# Redesigning a minibinder for the chemotaxis protein CheW

Our target was CheW from Aureliella helgolandensis: MQEHTVQLVTFELGAATLALDISAVQEISRNSQLTKVPHAPKYVRGIANLRGDVVTILNLHSHLGILANPATKESRILIIKDASETVGLWVDRVSDILPVQVRDLSPPPNNLQGISRTYVQGVFQANGKLILKIDLQNLLNCCHNHSPPAAALCL

Our starting binder, the first template, was: HSVELRNVRVFIKDSSGDIYSRRRKALVMPIGDYLRLLVFNVFDDEPQEIIVDKKTGRTIFKDKDGNEYELVILVD

Modelled complex:
């Protein structure tokens, strides 16, 4: 039997606990100073200058149907890499870095209480919580292909 | 067999539970089930020798002041 472990970074958006594969995370930044972008879509929280790079920072709370909290000193930016660009995910808190056995990841249930299953790659239990492993590719593709009329302009 | 200078991502959980990261250079030497890393400028200007589990990149690191950190190091 082959044992496969993935390392996940867990983070909080409101009351929800989510996870990404650590390999996708380029950096966990404490810098929360953001420049507003006029006329940007609602899910664009702003831009940040992170060590000389201008990075678009996404606010996933409303995009995922999660009630947003005010920014705090625990807020973090997860710098993640998609195929052609780097983006930031603004999160309420980064809670852990966990090794997880692949066999312990279950398919997402049919009802995730306001979170679209299309963004969830799998679920697992840890630290007394149900944790949602995000399908990063699908999440980021919403900016390009979310709906036919608007997907081509999701920047 | 060989020692290579590589880019590494160092993910750090300190004793207060704060999680952050550093992007650094490291000399990497595989030794059995471990990676021996000489990581430049992680906590100060001096190189740090860090030995991690090869599969997970995980270790517990204690600095010179006795502070403990959980580290996960990814070799790019």
């Amino acid at each position: 039997m082959q044992e496969h472990t993935v390392q996940l970074v867990t983070f909080e958006l409101g009351a929800a606990t989510l996870a990404l594969d650590i390999s996708a995370v380029q950096e966990i930044s404490r810098n929360s100073q953001l420049t507003k972008v006029p006329h940007a879509p609602k899910y664009v929280r702003g831009i940040a200058n992170l060590r000389g790079d201008v990075v678009t920072i996404l606010n996933l709370h409303s995009h995922l149907g999660i009630l947003a909290n005010p920014a705090t000193k625990e807020s973090r930016i997860l710098i993640i890499k998609d195929a052609s660009e780097t983006v930031g995910l603004w999160v309420d808190r980064v809670s852990d870095i966990l090794p997880v056995q692949v066999r312990d990841l279950s398919p997402p249930p049919n009802n995730l209480q306001g979170i679209s299953r299309t963004y969830v790659q799998g679920v697992f239990q840890a630290n007394g919580k149900l944790i949602l492993k995000i399908d990063l590719q699908n999440l980021l593709n919403c900016c390009h292909n979310h709906s036919p009329p608007a997907a081509a302009l999701c920047l | 067999h060989s020692v290579e200078l590589r880019n590494v991502r160092v993910f750090i959980k300190d004793s207060s539970g704060d999680i952050y990261s550093r992007r650094r250079k490291a000399l990497v030497m595989p030794i059995g089930d471990y990676l021996r890393l000489l990581v430049f400028n992680v906590f100060d200007d001096e190189p740090q020798e860090i030995i991690v589990d090869k599969k997970t990149g995980r270790t517990i690191f204690k600095d010179k002041d006795g502070n403990e950190y959980e580290l996960v190091i990814l070799v790019d």

Every structure and binding outcome here came from computer prediction, not measurement.

## Phe11 to Glu, Asp18 to Met, Ser21 to Asn

Let's begin with the binder's Phe11, which rested against CheW's Ile22, Val25, Ile28 and Ile97. Asp18 formed salt bridges with the target's Arg30 and Arg76, and Ser21 hydrogen-bonded to its Ile28 backbone.

These changes were a large loss for predicted binding, leaving no reliable pose. Putting a charge in a greasy patch while removing salt bridges was probably costly.

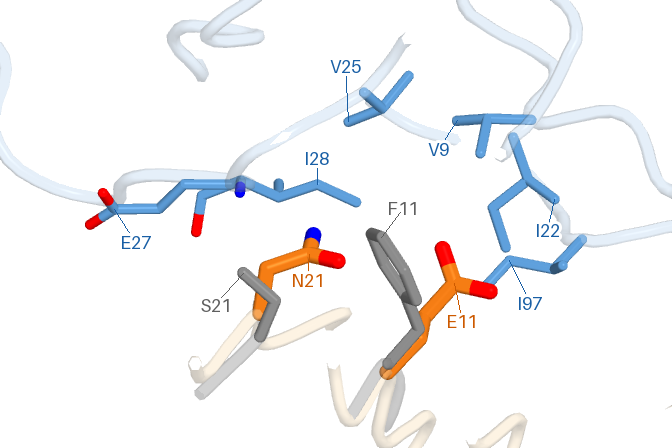
Phe11 to Glu and Ser21 to Asn on the template's pose, with old side chains gray, new ones orange and target residues, including Ile22 and Ile28, blue. In every panel, a dashed line is a polar contact in that particular model; the text follows the consensus of the predictions, so the two can differ.

## Phe11 to Leu, Lys13 to Val, Val72 to Phe

Alongside Phe11, this mutant altered Lys13, which paired with CheW's Asp96, and Val72, which touched its Ile22.

Its predicted affinity came out far behind the template's, with no dependable placement. Leucine is hydrophobic but may not replace a broad ring; the lost charge or added bulk could also have mattered.

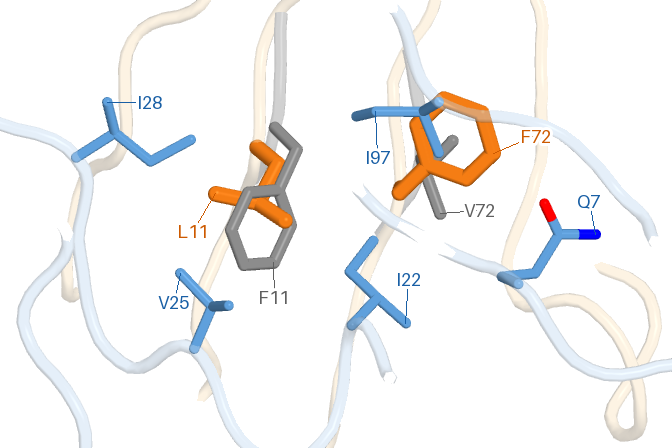
Phe11 to Leu and Val72 to Phe near the target's Ile22, Val25 and Ile97.

## Lys13 to Met, Ile19 to Met, Ser21 to Met

Here methionines replaced the polar Lys13 and Ser21, and also Ile19, which lay along CheW's Val94 to Ile97.

In the model, this appeared to impair binding severely. Met13 touched the target's Ile97, Met19 exchanged Ser95 for Ile28, and Met21 met Glu27 and Ile28. That packing apparently could not repay the lost salt bridge and hydrogen bond.

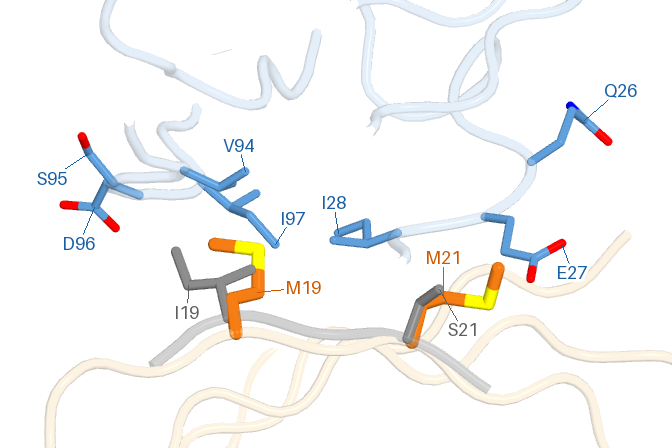
Ile19 to Met and Ser21 to Met beside the target's Glu27, Ile28 and Val94 to Ile97.

## Val3 to Glu, Met29 to Lys, Val75 to Ile

None of these binder residues had a lasting contact with CheW.

The changes were a gain for predicted binding, and this mutant became the template. The new residues stayed off the target too, so contacts don't explain the result. Charged side chains may have suited the binder's own surface better.

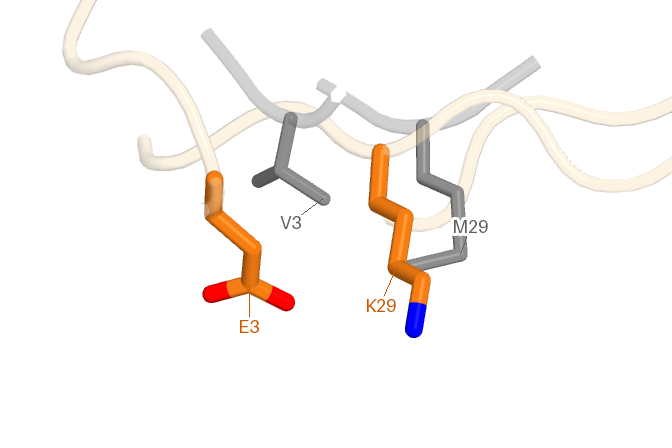
Val3 to Glu and Met29 to Lys, with no target residue close enough to draw.

## Arg22 to Val, Gly57 to Arg, Asn67 to Asp

The binder's Arg22 sat near CheW's like-charged Arg30, while Gly57 and Asn67 had no regular partner there.

The mutant's computed affinity fell behind. No new residue engaged the target, although the repulsion was gone and the binder's Arg23 regained a salt bridge to CheW's Glu27 that the template had lost. Perhaps the fold needed glycine's flexibility; the contacts offer no explanation.

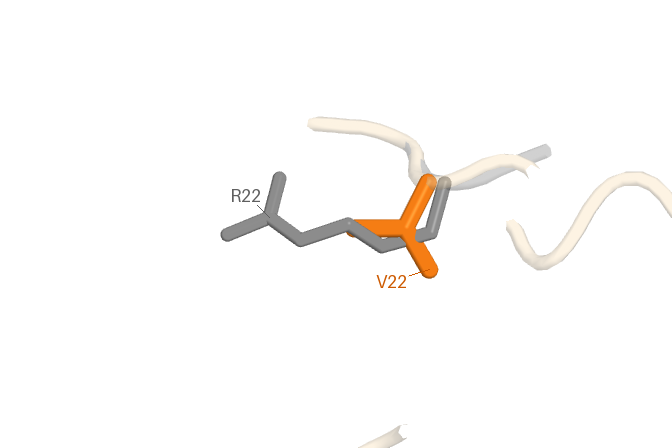
Arg22 to Val, with no target residue within drawing range.

## Phe11 to Leu, Arg23 to Leu, Val72 to Met

Phe11 and Val72 shared CheW's Ile22, and the binder's Arg23 leaned against the target's Arg51 despite their matching charges.

These changes appeared to weaken predicted binding greatly, and no convincing complex emerged. Leu11 was common to this and an earlier setback, which cast suspicion on it without isolating it.

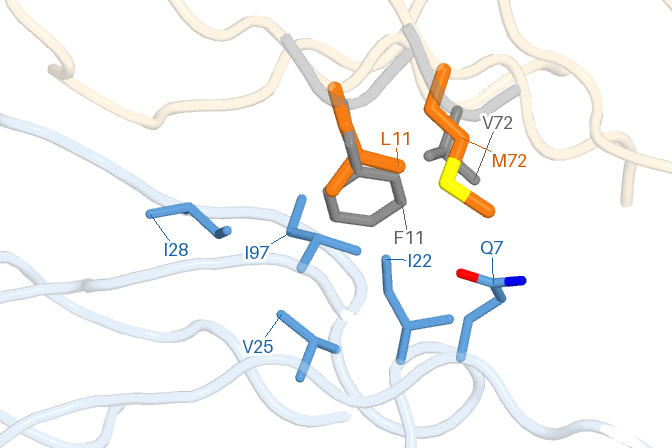
Phe11 to Leu and Val72 to Met near the target's Ile22, Ile28 and Ile97.

## Ser21 to Met, Arg58 to Lys, Val72 to Thr

In the template, Arg58 hydrogen-bonded to CheW's Gln7 and lay against Gln7 and Pro99. Ser21 held the target's Ile28 backbone, and Val72 its Ile22.

This set was a loss for modelled binding. Lys58 reached CheW's Ile97 backbone but dropped the Gln7 bond, Thr72 shifted to Ile97, and Met21 brushed Gln26 and Glu27. Again methionine gave up serine's hydrogen bond, a plausible part of the cost.

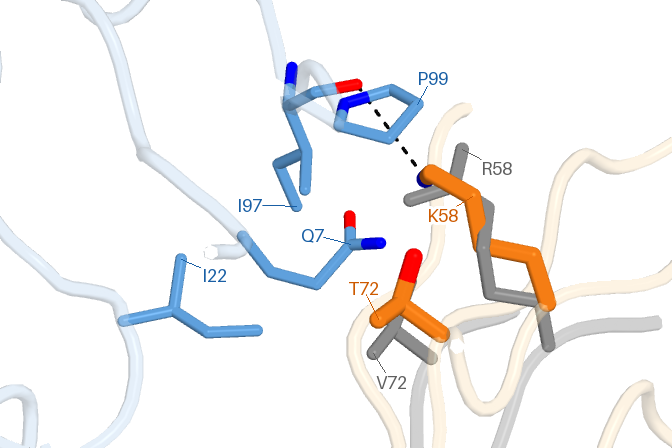
Arg58 to Lys and Val72 to Thr among the target's Gln7, Ile22, Ile97 and Pro99.

## Arg9 to Tyr, Tyr20 to Glu, Leu74 to Phe

Now consider Arg9, which hydrogen-bonded to CheW's backbone at Ser23 and Val25. Tyr20 touched the target's Arg30, and Leu74 its Ile22.

Predicted affinity finished far behind the template's, with the pose unresolved. Keeping Phe11 was thus not enough. Tyrosine probably could not reproduce arginine's backbone bonds, though the other changes may have contributed.

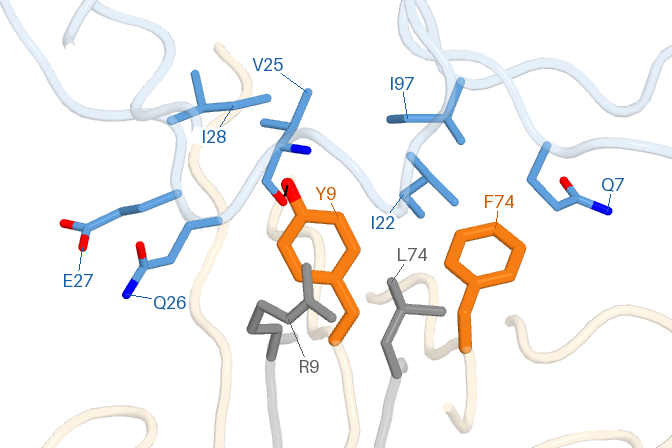
Arg9 to Tyr and Leu74 to Phe near the target's Ile22, Val25 and Gln26.

## Arg9 to Trp, Phe11 to Tyr, Tyr20 to Arg

This mutant altered the binder's backbone-gripping Arg9, its Phe11 in the hydrophobic patch, and its Tyr20 beside CheW's Arg30.

It appeared to damage binding badly in the prediction, which gave no trustworthy pose. Possible culprits were lost hydrogen bonds, a hydroxyl among nonpolar residues, and positive charges brought together.

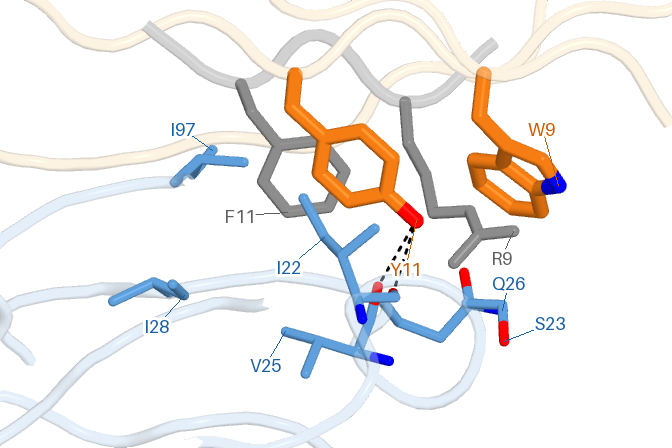
Phe11 to Tyr and Arg9 to Trp near the target's Ile22, Ser23 and Val25.

## Phe11 to Val, Arg58 to Val, Val72 to Ala

All three side chains shrank: Phe11 and Val72 had met CheW's Ile22, and Arg58 its Gln7 and Pro99.

Together they were a heavy loss for predicted binding, with no credible docking. The shorter replacements presumably could not reach those partners.

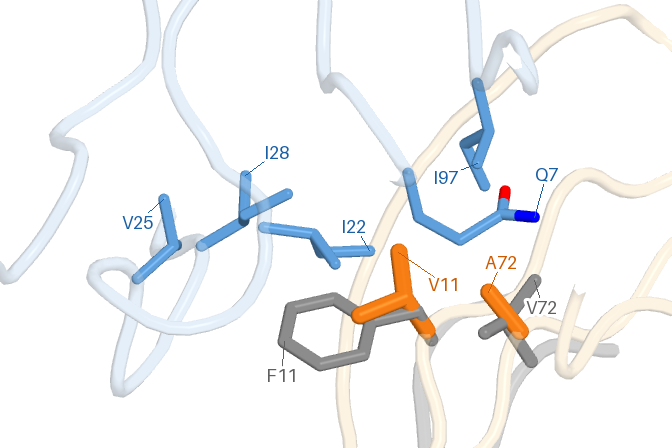
Phe11 to Val and Val72 to Ala near the target's Ile22, Val25 and Ile97.

## Val8 to Leu, Tyr20 to Phe, Tyr34 to Asn

Of these binder residues, only Tyr20 consistently touched CheW, at Arg30.

The mutant's predicted affinity came out ahead, making it the new template. Phe20 merely grazed the target's Ile28, and Leu8 and Asn34 stayed clear. The binder's Arg23 recovered its salt bridge with CheW's Glu27, while Arg58 stopped packing against Gln7 but kept that hydrogen bond. The benefit may have been indirect, and no single change could claim it.

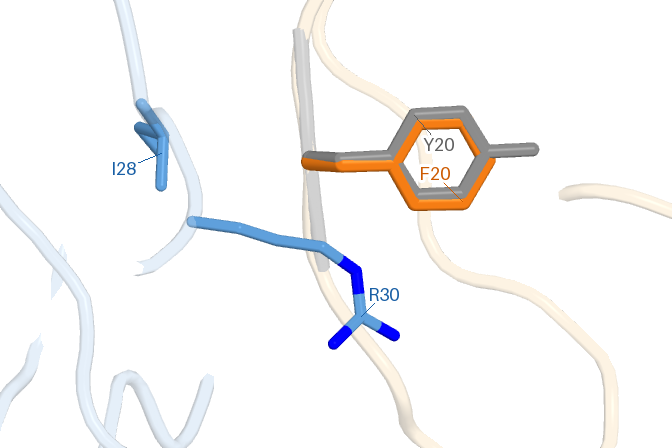
Tyr20 to Phe beside the target's Ile28 and Arg30.

## Phe11 to Lys, Phe20 to Lys, Thr56 to Phe

Both binder phenylalanines touched CheW's Ile28, Phe20 only lightly. The backbone of Thr56, in a loop, hydrogen-bonded to the target's Gln7.

The changes appeared to cut computed binding sharply, leaving the placement uncertain. Lysines likely suited neither the hydrophobic patch nor the neighborhood of CheW's Arg30.

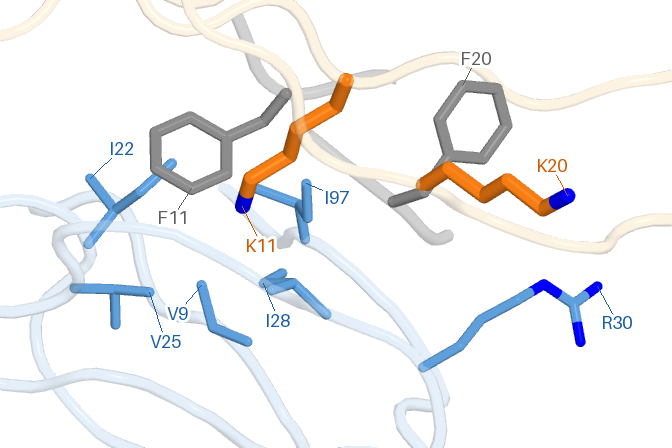
Phe11 to Lys and Phe20 to Lys on the template's pose, near the target's Ile22, Ile28 and Arg30.

## Ile19 to Tyr, Phe20 to Leu, Arg58 to Trp

Ile19 lined CheW's Val94 to Ile97, and Phe20 skimmed its Ile28. Arg58 now hydrogen-bonded to both the target's Gln7 and its Ile97 backbone.

This combination was a loss for predicted binding. Tyr19 kept the packing and bonded through its backbone to CheW's Arg76, while Leu20 met Ser29, Arg30 and Arg76. But Trp58 disengaged, and the binder's Lys13 and Arg23 lost their salt bridges, which probably outweighed the new contacts.

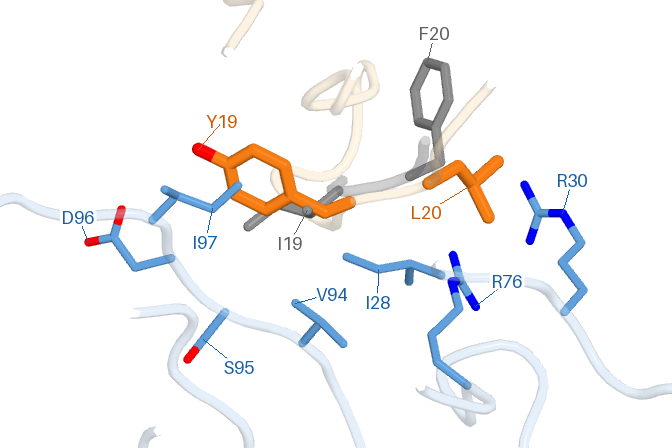
Ile19 to Tyr and Phe20 to Leu among the target's Arg30, Arg76 and Val94 to Ile97.

## Phe11 to Ala, Ile19 to Arg, Arg58 to Leu

These binder residues all converged on CheW's Ile97, Phe11 and Ile19 by packing and Arg58 by a hydrogen bond.

Modelled affinity ended far behind the template's, without a believable pose. Stripping away hydrophobic cover and polar anchoring together was probably too much.

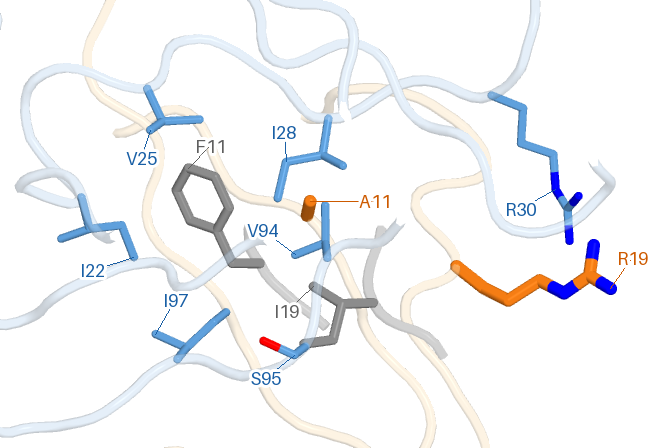
Ile19 to Arg and Phe11 to Ala on the template's pose, near the target's Ile28, Val94 and Ile97.

## Leu5 to Glu, Phe20 to Tyr, Leu27 to Lys

Neither binder leucine made steady contact with CheW, and Phe20 only just reached its Ile28.

These changes appeared to have essentially no effect on predicted binding, so the template stayed. Tyr20 grazed the target's Ile28 and Arg30, and the new charges made no lasting contact. This suggested that either ring served at position 20, and that adding charges away from the interface was not automatically helpful.

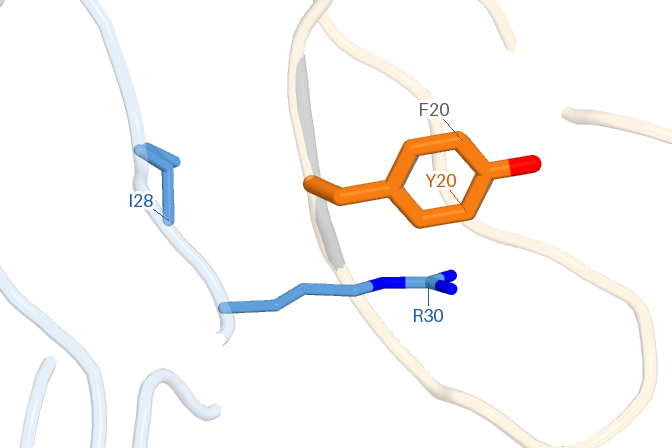
Phe20 to Tyr beside the target's Ile28 and Arg30.

## Phe11 to Arg, Gly17 to Phe, Arg23 to Lys

Phe11 covered the hydrophobic patch, Gly17 had no steady partner, and Arg23 paired with CheW's Glu27 beside its Arg51.

The changes were a major loss for predicted binding, and no pose could be trusted. Lysine preserved the charge at 23, so arginine in the patch or bulk at 17 seemed likelier causes.

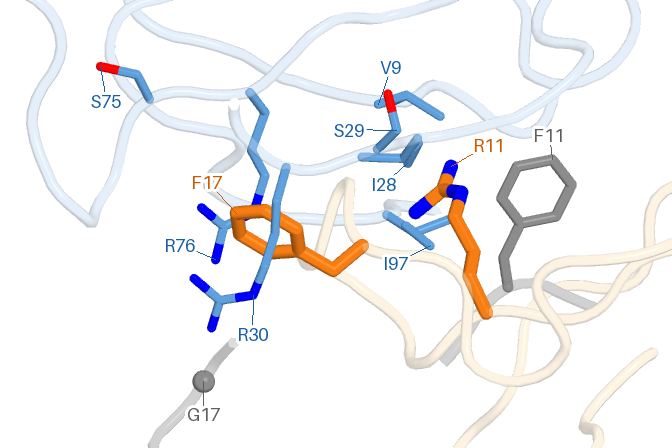
Gly17 to Phe and Phe11 to Arg on the template's pose, near the target's Ile28, Arg30 and Ile97.

## What CheW asks of a binder

The best design carried Val3 to Glu, Val8 to Leu, Tyr20 to Phe, Met29 to Lys, Tyr34 to Asn and Val75 to Ile. It was predicted to bind far better than the start, with a confidently modelled interface.

Its sequence was: HSEELRNLRVFIKDSSGDIFSRRRKALVKPIGDNLRLLVFNVFDDEPQEIIVDKKTGRTIFKDKDGNEYELVILID

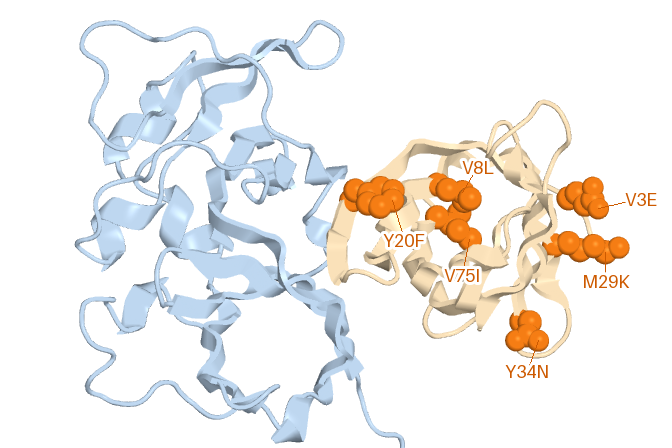
The final complex, with the target pale blue, the binder pale orange and side chains differing from the start as orange spheres.

So what should we take away? Changes always came in groups, so individual roles remain inferences. The predictions favored a hydrophobic center on the binder: Phe11 against CheW's Ile22, Val25, Ile28 and Ile97, Ile19 along Val94 to Ile97, and the modestly sized Val72 and Leu74 against Ile22. Every mutant lacking Phe11 lost its reliable pose.

Around that center, they favored matched polar partners. The binder's Arg9 and Ser21 bonded to the target's backbone, and Thr56 and Arg58 to its Gln7. Lys13, Asp18 and Arg23 paired, respectively, with CheW's Asp96, its Arg30 and Arg76, and its Glu27. Position 20 accepted phenylalanine or tyrosine.

The predicted gains came from changes at or beyond the interface's edge. The things to avoid were charges in the hydrophobic center, replacing Phe11, and trading hydrogen bonds or salt bridges for extra packing.